Our target is a DUF4362 domain-containing protein from Paenibacillus: MKKYILLLSLLLAVGCSNNKVNNEVQTPLDYTLEQAEKNGDIIVGPSGQRNTEKMDDFISSHNNNEKATLRIATYTDEGDAILYDLSTDEDTIYYSSDNTRDAFGGDVGIKKTTCKNIVKEEDTETTLYIIEGCKDRIGPYDSVRDIDIVLTLVK

We start from this 66-residue, two-helix minibinder: NKELKKILKELIKIYRKLKEIHIELFKEYRKNGNGDKKLKELIKKFRELEKIIFRLIIEVIREIRQ

Backbone model:
Amino acid sequence: MKKYILLLSLLLAVGCSNNKVNNEVQTPLDYTLEQAEKNGDIIVGPSGQRNTEKMDDFISSHNNNEKATLRIATYTDEGDAILYDLSTDEDTIYYSSDNTRDAFGGDVGIKKTTCKNIVKEEDTETTLYIIEGCKDRIGPYDSVRDIDIVLTLVK
Amino acid sequence: NKELKKILKELIKIYRKLKEIHIELFKEYRKNGNGDKKLKELIKKFRELEKIIFRLIIEVIREIRQ
């Protein structure tokens, strides 16, 4: 058995604490990597990037006016989940960020906005998924180009 | 392009070193029962510095491609 499986199991065994129930939270408070994989989320974290093709599927659904949902589960170096949720209905993309699980985060909270489109920009080193026409800036962005970036993949 | 590639290599080295120190700081934070406020703030600062270095890495990659 690989040592990583043992370490992950130990982390899961540590520390159920008595937590206050958050109003309107539908995602478990301890959203593990294993749960994200089982749910088919895009996963970004120290161990790599998984299910990333689902962003292309989401973009295709939006462009075809098909309803779709997608979650990006980003894991911090400390193992905390930051969740980005996308859904599309007709010409609108609904975009939310949830960093309430991030013990080391700033501006902790759930933020929501609407956007118009996501475009893929690919080069030899990276793939950027740029989210356009958002009413509010709620997630990752590039301040130099003044663009919102919902997903960065490193090649 | 050779000089930009050298800068890129150095930025990646710095980024990796920051991640190593970050993880060691987190291990220390856990040993202290998650109560060391100074260490918590230091970890947050390392996270912010890592974001800056990552942005620089991406910018250098784009300049190489120009």

The site is largely acidic. At one end, the target's D77, E78 and D102 lie in loops beside an exposed F104. The binder's K19 pairs with D77 and its R47 with E78 and D102, while its F26, Y29, K40, I43 and K44 gather around F104. Further along helix 2, binder F54 meets target V154, and binder I61 meets target E125.

Every structure and every verdict on binding here is computed, not measured.

## Round 1

We begin with F26K, F54N and R65I, which on this prediction would make binding far weaker. The variant cannot be placed reliably on the target. It gives up two aromatic rings, one against target E78 and F104 and one against V154, but we cannot apportion the loss among three replacements.

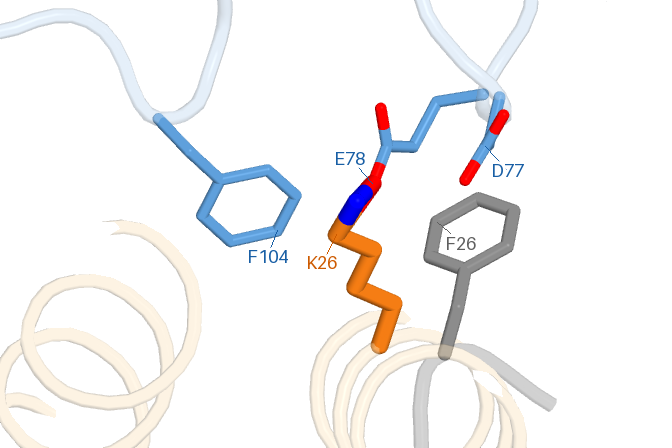
F26K beside target D77, E78 and F104, with the old side chain gray, the new one orange and target residues blue. Only one of the repeated predictions is pictured each time, with dashes for its possible hydrogen bonds; some don't hold up in repeat predictions, and the text doesn't count them.

## Round 2

Given F26T alone, the variant is expected to fall short of the incumbent, still our starting design. Again no trustworthy pose emerges. A short, polar threonine probably cannot cover the target's E78 and F104 as the ring does.

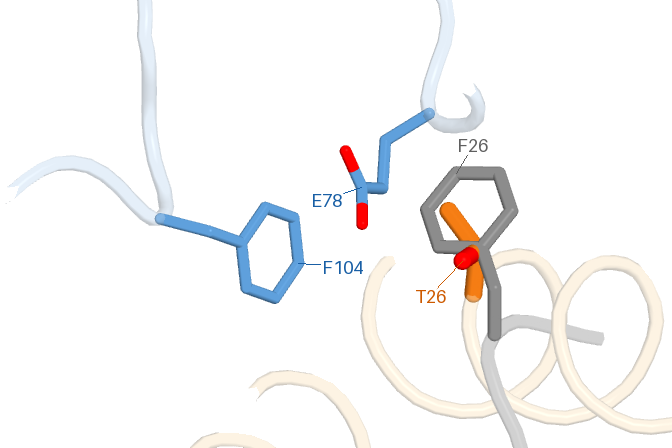
F26T with target E78 and F104.

## Round 3

With K19R, F54I and E59N, predicted binding deteriorates. Arginine keeps the salt bridge to target D77 but loses lysine's close packing. Isoleucine loses the ring's contact with target V154, and N59 only grazes target V144. The pose also moves, making the cause hard to locate.

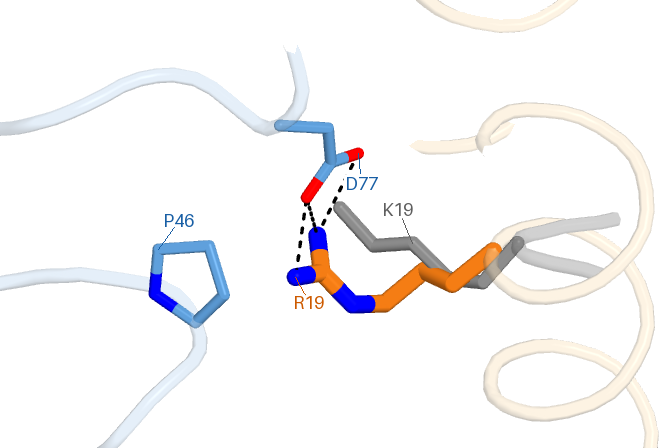
K19R with target P46 and D77.

## Round 4

Benchmarked against the incumbent, the I58L and E59N variant ranks higher for predicted binding. The contact changes are modest: leucine brushes target T152 as well as T126, asparagine comes near target D142, V144 and R145, and binder R55 settles against D142. Removing a negative charge near that aspartate may help, although neither replacement is tested alone. We carry both forward.

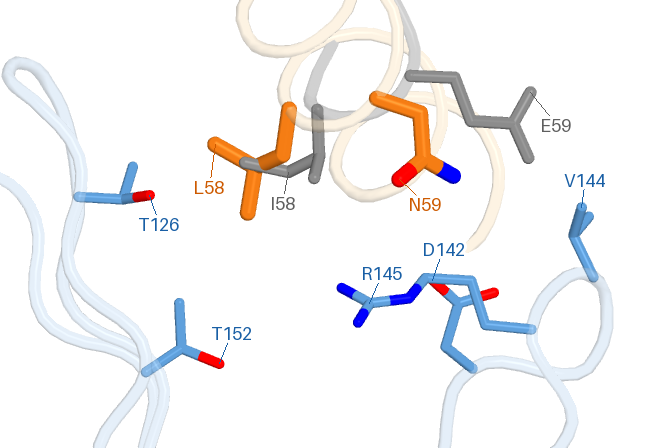
I58L and E59N among target T126, D142, V144, R145 and T152.

## Round 5

The I23M replacement boosts computed affinity for the target. In the incumbent, I23 in helix 1 has no lasting contact. Methionine, longer and more flexible, reaches target D77, and binder F54 now rests against target T152. Better reach is a plausible explanation, and M23 stays.

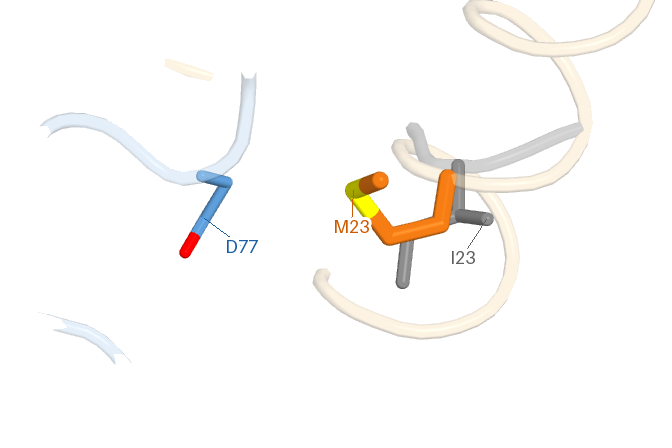
I23M beside target D77.

## Round 6

The model says M23Y with K40L greatly weakens the interface. We have no dependable pose to inspect. Tyrosine may be too bulky beside target D77, and leucine cannot make K40's hydrogen bond to the backbone of target A103. Either could matter.

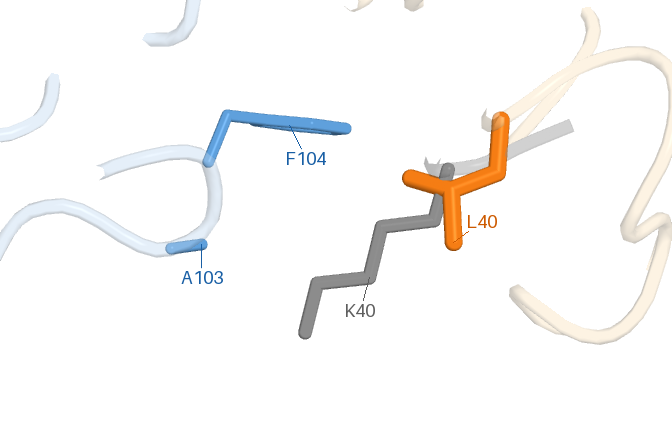
K40L with target A103 and F104.

## Round 7

On this prediction, F26M, K44R and I61V would make binding much weaker. Yet M26 still meets target E78 and F104, V61 still meets target E125, and R44 even adds a hydrogen bond to the F104 backbone. The contacts do not explain the drop, though round 2 makes the missing ring a suspect.

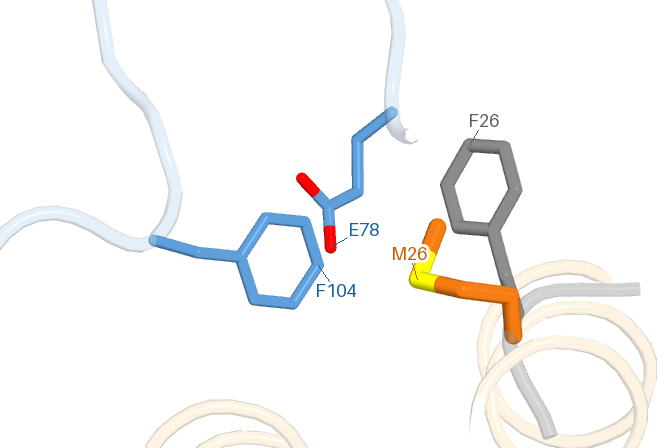
F26M against target E78 and F104.

## Round 8

Given I12K, R55I and R62Y, the variant is expected to surpass the incumbent by a wide margin. Where I12 made no regular contact, lysine forms a salt bridge with target E125. Isoleucine keeps position 55 against target D142. Tyrosine gives up a salt bridge to target E121 but lies against target R145 without the old arginine's like-charge repulsion.

Nearby, binder L58 gains contact with target L128 and binder N59 with V144, while binder R47 loses its hydrogen bond to the F104 backbone. Better charge matching and packing probably contribute, but the credit is shared. This becomes the incumbent.

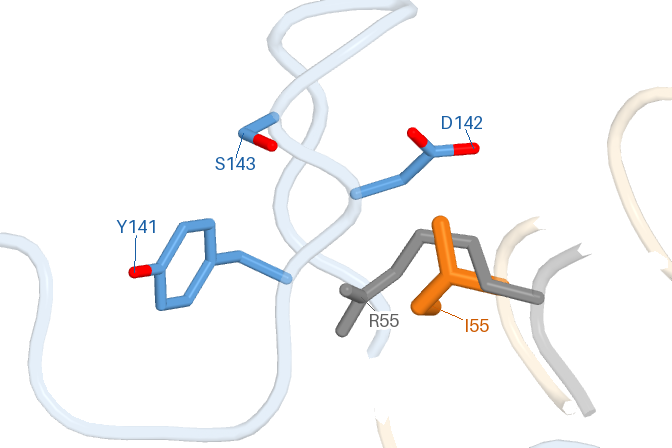
R55I beside target Y141, D142 and S143.

## Round 9

After Y62F, predicted binding remains comparable. Phenylalanine still lies against target R145 and also meets E121, suggesting that tyrosine's hydroxyl is dispensable. With no clear gain, we keep Y62.

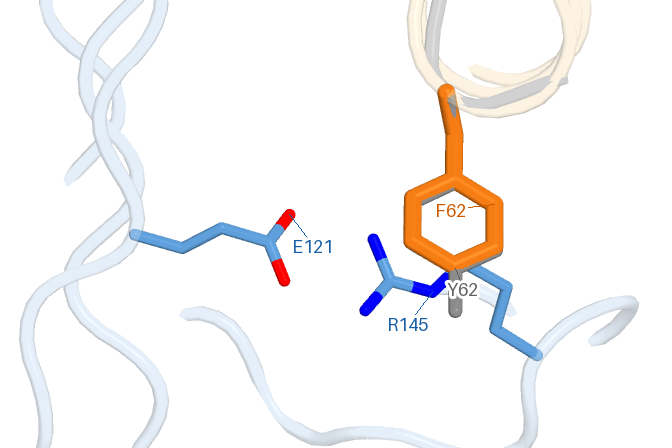
Y62F with target E121 and R145, the old binder laid onto the new pose.

## Round 10

Set against the incumbent, the K19R, F26K and Y62I variant ranks far lower for predicted binding. K26 forms salt bridges with target D77 and E78, which sounds attractive. But binder H22 loses its contacts with both, R19 keeps only its charge pairing with D77, and I62 merely skims target R145. The new salt bridges apparently cannot repay the lost packing and hydrogen bond.

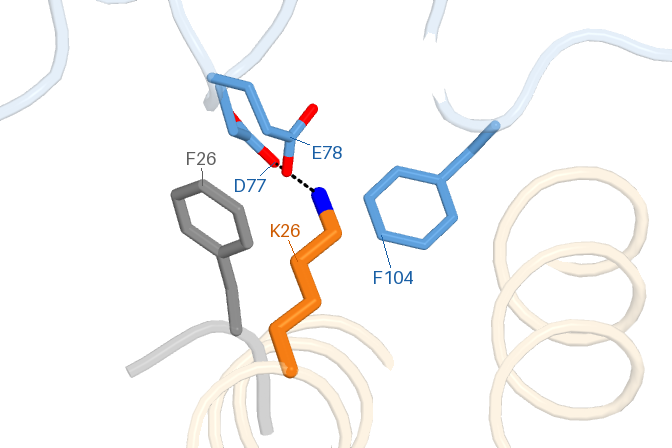
F26K among target D77, E78 and F104.

## Round 11

Together, K12N, M23Q and F26R severely compromise computed affinity. Asparagine drops the salt bridge to target E125, and glutamine loses contact with target D77. Arginine pairs with target E78 but leaves F104, while binder K19 and H22 no longer nestle against D77. Helix 1 seems to loosen at several points at once.

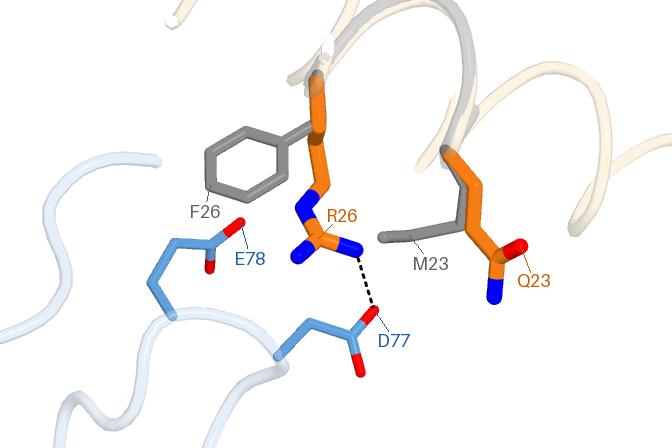
F26R and M23Q near target D77 and E78, the old binder laid onto the new pose.

## Round 12

The model says I55K, I61E and R65A weaken the interface. Lysine leaves target D142 and only brushes Y141. Glutamate gains a hydrogen bond to target T126 but brings negative charge close to D123 and E125, while alanine gives up the salt bridge to target E121. This acidic patch probably suits the new charges poorly, despite added contacts from binder R47 elsewhere.

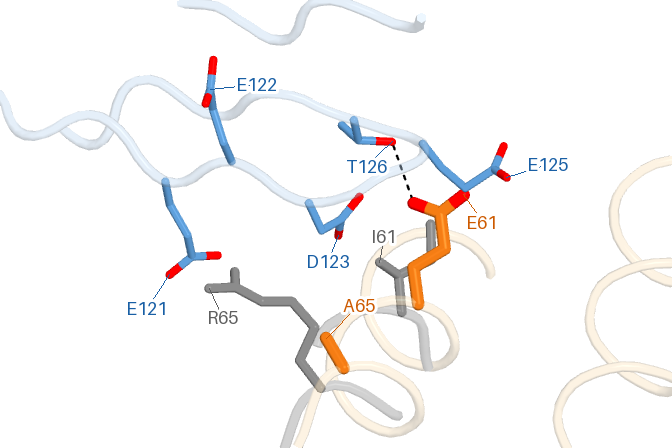
I61E and R65A near target E121, E122, D123, E125 and T126.

## Round 13

On this prediction, K2P would make binding essentially no different. Neither side chain engages the target, and proline is often tolerated at the start of a helix. The incumbent keeps K2.

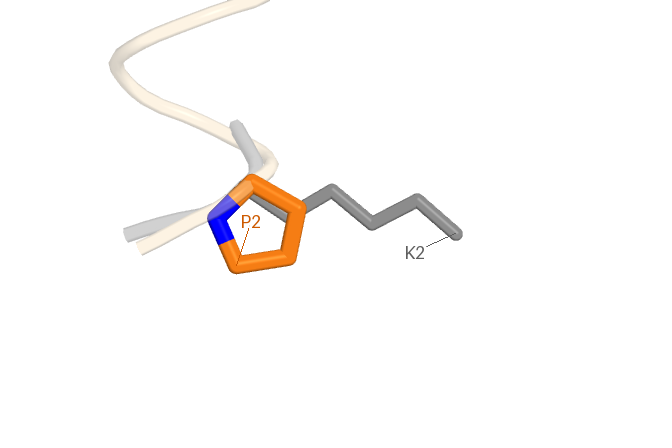
K2P, with no target residue close enough to draw.

## Round 14

Given E50D, F54L and I55F, the variant is expected to fall well short of the incumbent. Aspartate leaves a negative charge beside target D77, and leucine loses F54's contact with target T152. F55 reaches target V144 as well as D142, but binder N59 loses V144 and binder H22 slips off D77. The new ring may just displace a neighbour, though the replacements cannot be separated.

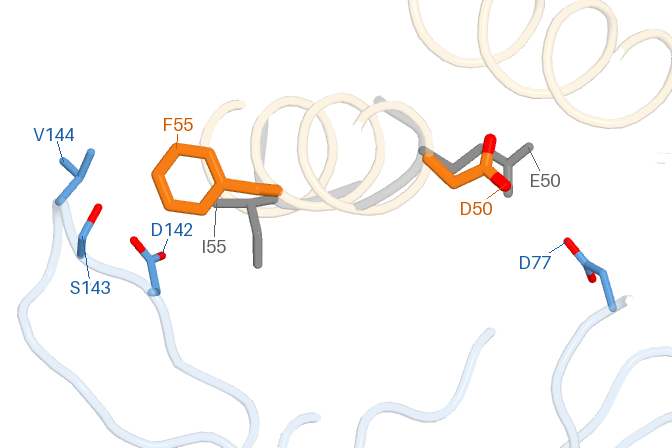
I55F and E50D with target D77, D142, S143 and V144, the old binder laid onto the new pose.

## Round 15

Modelled binding after R65K stays about level. Arginine pairs with target E121 and rests against D123, whereas lysine hydrogen-bonds to the backbone of target E122. This end of helix 2 seems to accept either arrangement, and we retain R65.

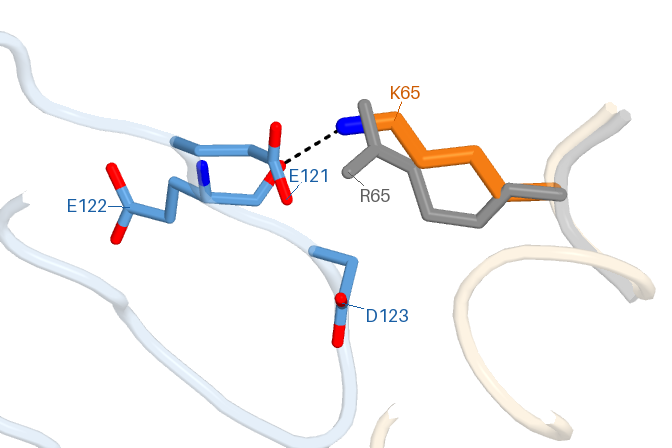
R65K near target E121, E122 and D123.

## Round 16

Compared with the incumbent, the L8M variant ranks far lower for predicted binding. L8 only grazes target E125, yet with methionine the complex cannot be modelled with confidence. So slight a contact does not explain the result. Perhaps leucine helps hold the binder's helices in place.

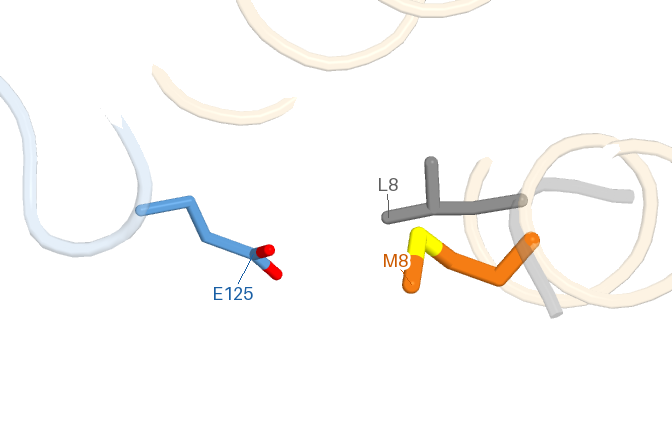
L8M near target E125, the variant laid onto the earlier design's pose.

## Round 17

The combination of I43H, L58Q and I61M sharply reduces computed affinity. Histidine stays against target F104 and adds a hydrogen bond to E78. Glutamine trades contact with target L128 for a hydrogen bond to T126, and methionine stays against target E125. Meanwhile binder R65 approaches the like-charged target R145, and binder K19 loses packing against D77. The added polar bonds may be poor substitutes for hydrophobic contact.

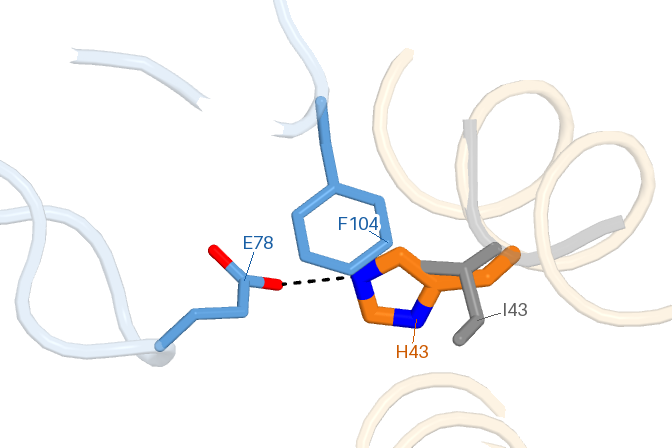
I43H with target E78 and F104.

## Round 18

The model says K12L, L58F and R65Q substantially weaken the interface. The salt bridges to target E125 and E121 both disappear, and F58 lies against target T126 and T152 instead of L128. The pose moves, with binder H22, F54 and I55 each losing a contact. Lost charge pairing and an oversized ring are both plausible causes.

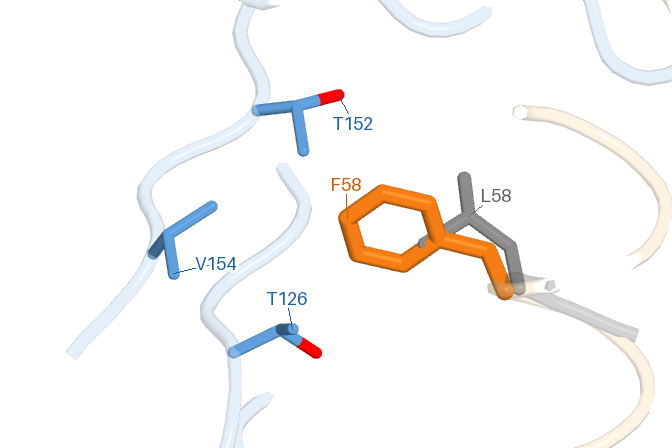
L58F with target T126, T152 and V154, the old binder laid onto the new pose.

## What this target wants

Our best design is the one from round 8, carrying I12K, I23M, R55I, I58L, E59N and R62Y. Its modelled interface is confident, and it is predicted to bind far better than the start.

Its sequence is: NKELKKILKELKKIYRKLKEIHMELFKEYRKNGNGDKKLKELIKKFRELEKIIFILILNVIYEIRQ

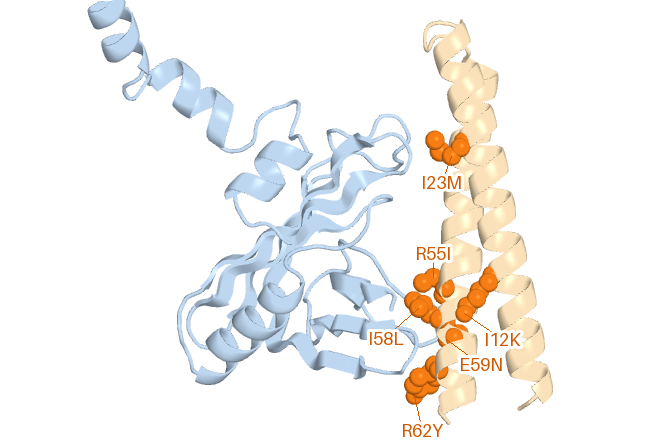
The final complex, with the target pale blue, the binder pale orange and side chains that differ from the start as orange spheres.

Around the target's F104, the predictions favor a close-fitting cluster: binder F26, Y29 and I43, together with the long side chains of K40, K44 and R47. Every variant lacking F26 fares worse, although only threonine is tested alone. At target D77, E78 and D102, they favor salt bridges from binder K19 and R47, a hydrogen bond from H22, and the reach of M23.

Along the rest of helix 2, the favored design sets F54, I55, L58 and I61 against target T152, D142, L128 and E125 respectively, with neutral N59 hydrogen-bonding to D142. Either tyrosine or phenylalanine at binder position 62 suits target R145. The nearby acids are met by lysine at binder position 12 and arginine or lysine at 65. Most of these preferences rest on grouped replacements, so hold them loosely.

The predictions argue against putting like charges near these target residues, against trading snug hydrophobic contact for extra polar bonds, and against assuming that a peripheral residue such as binder L8 is free to change.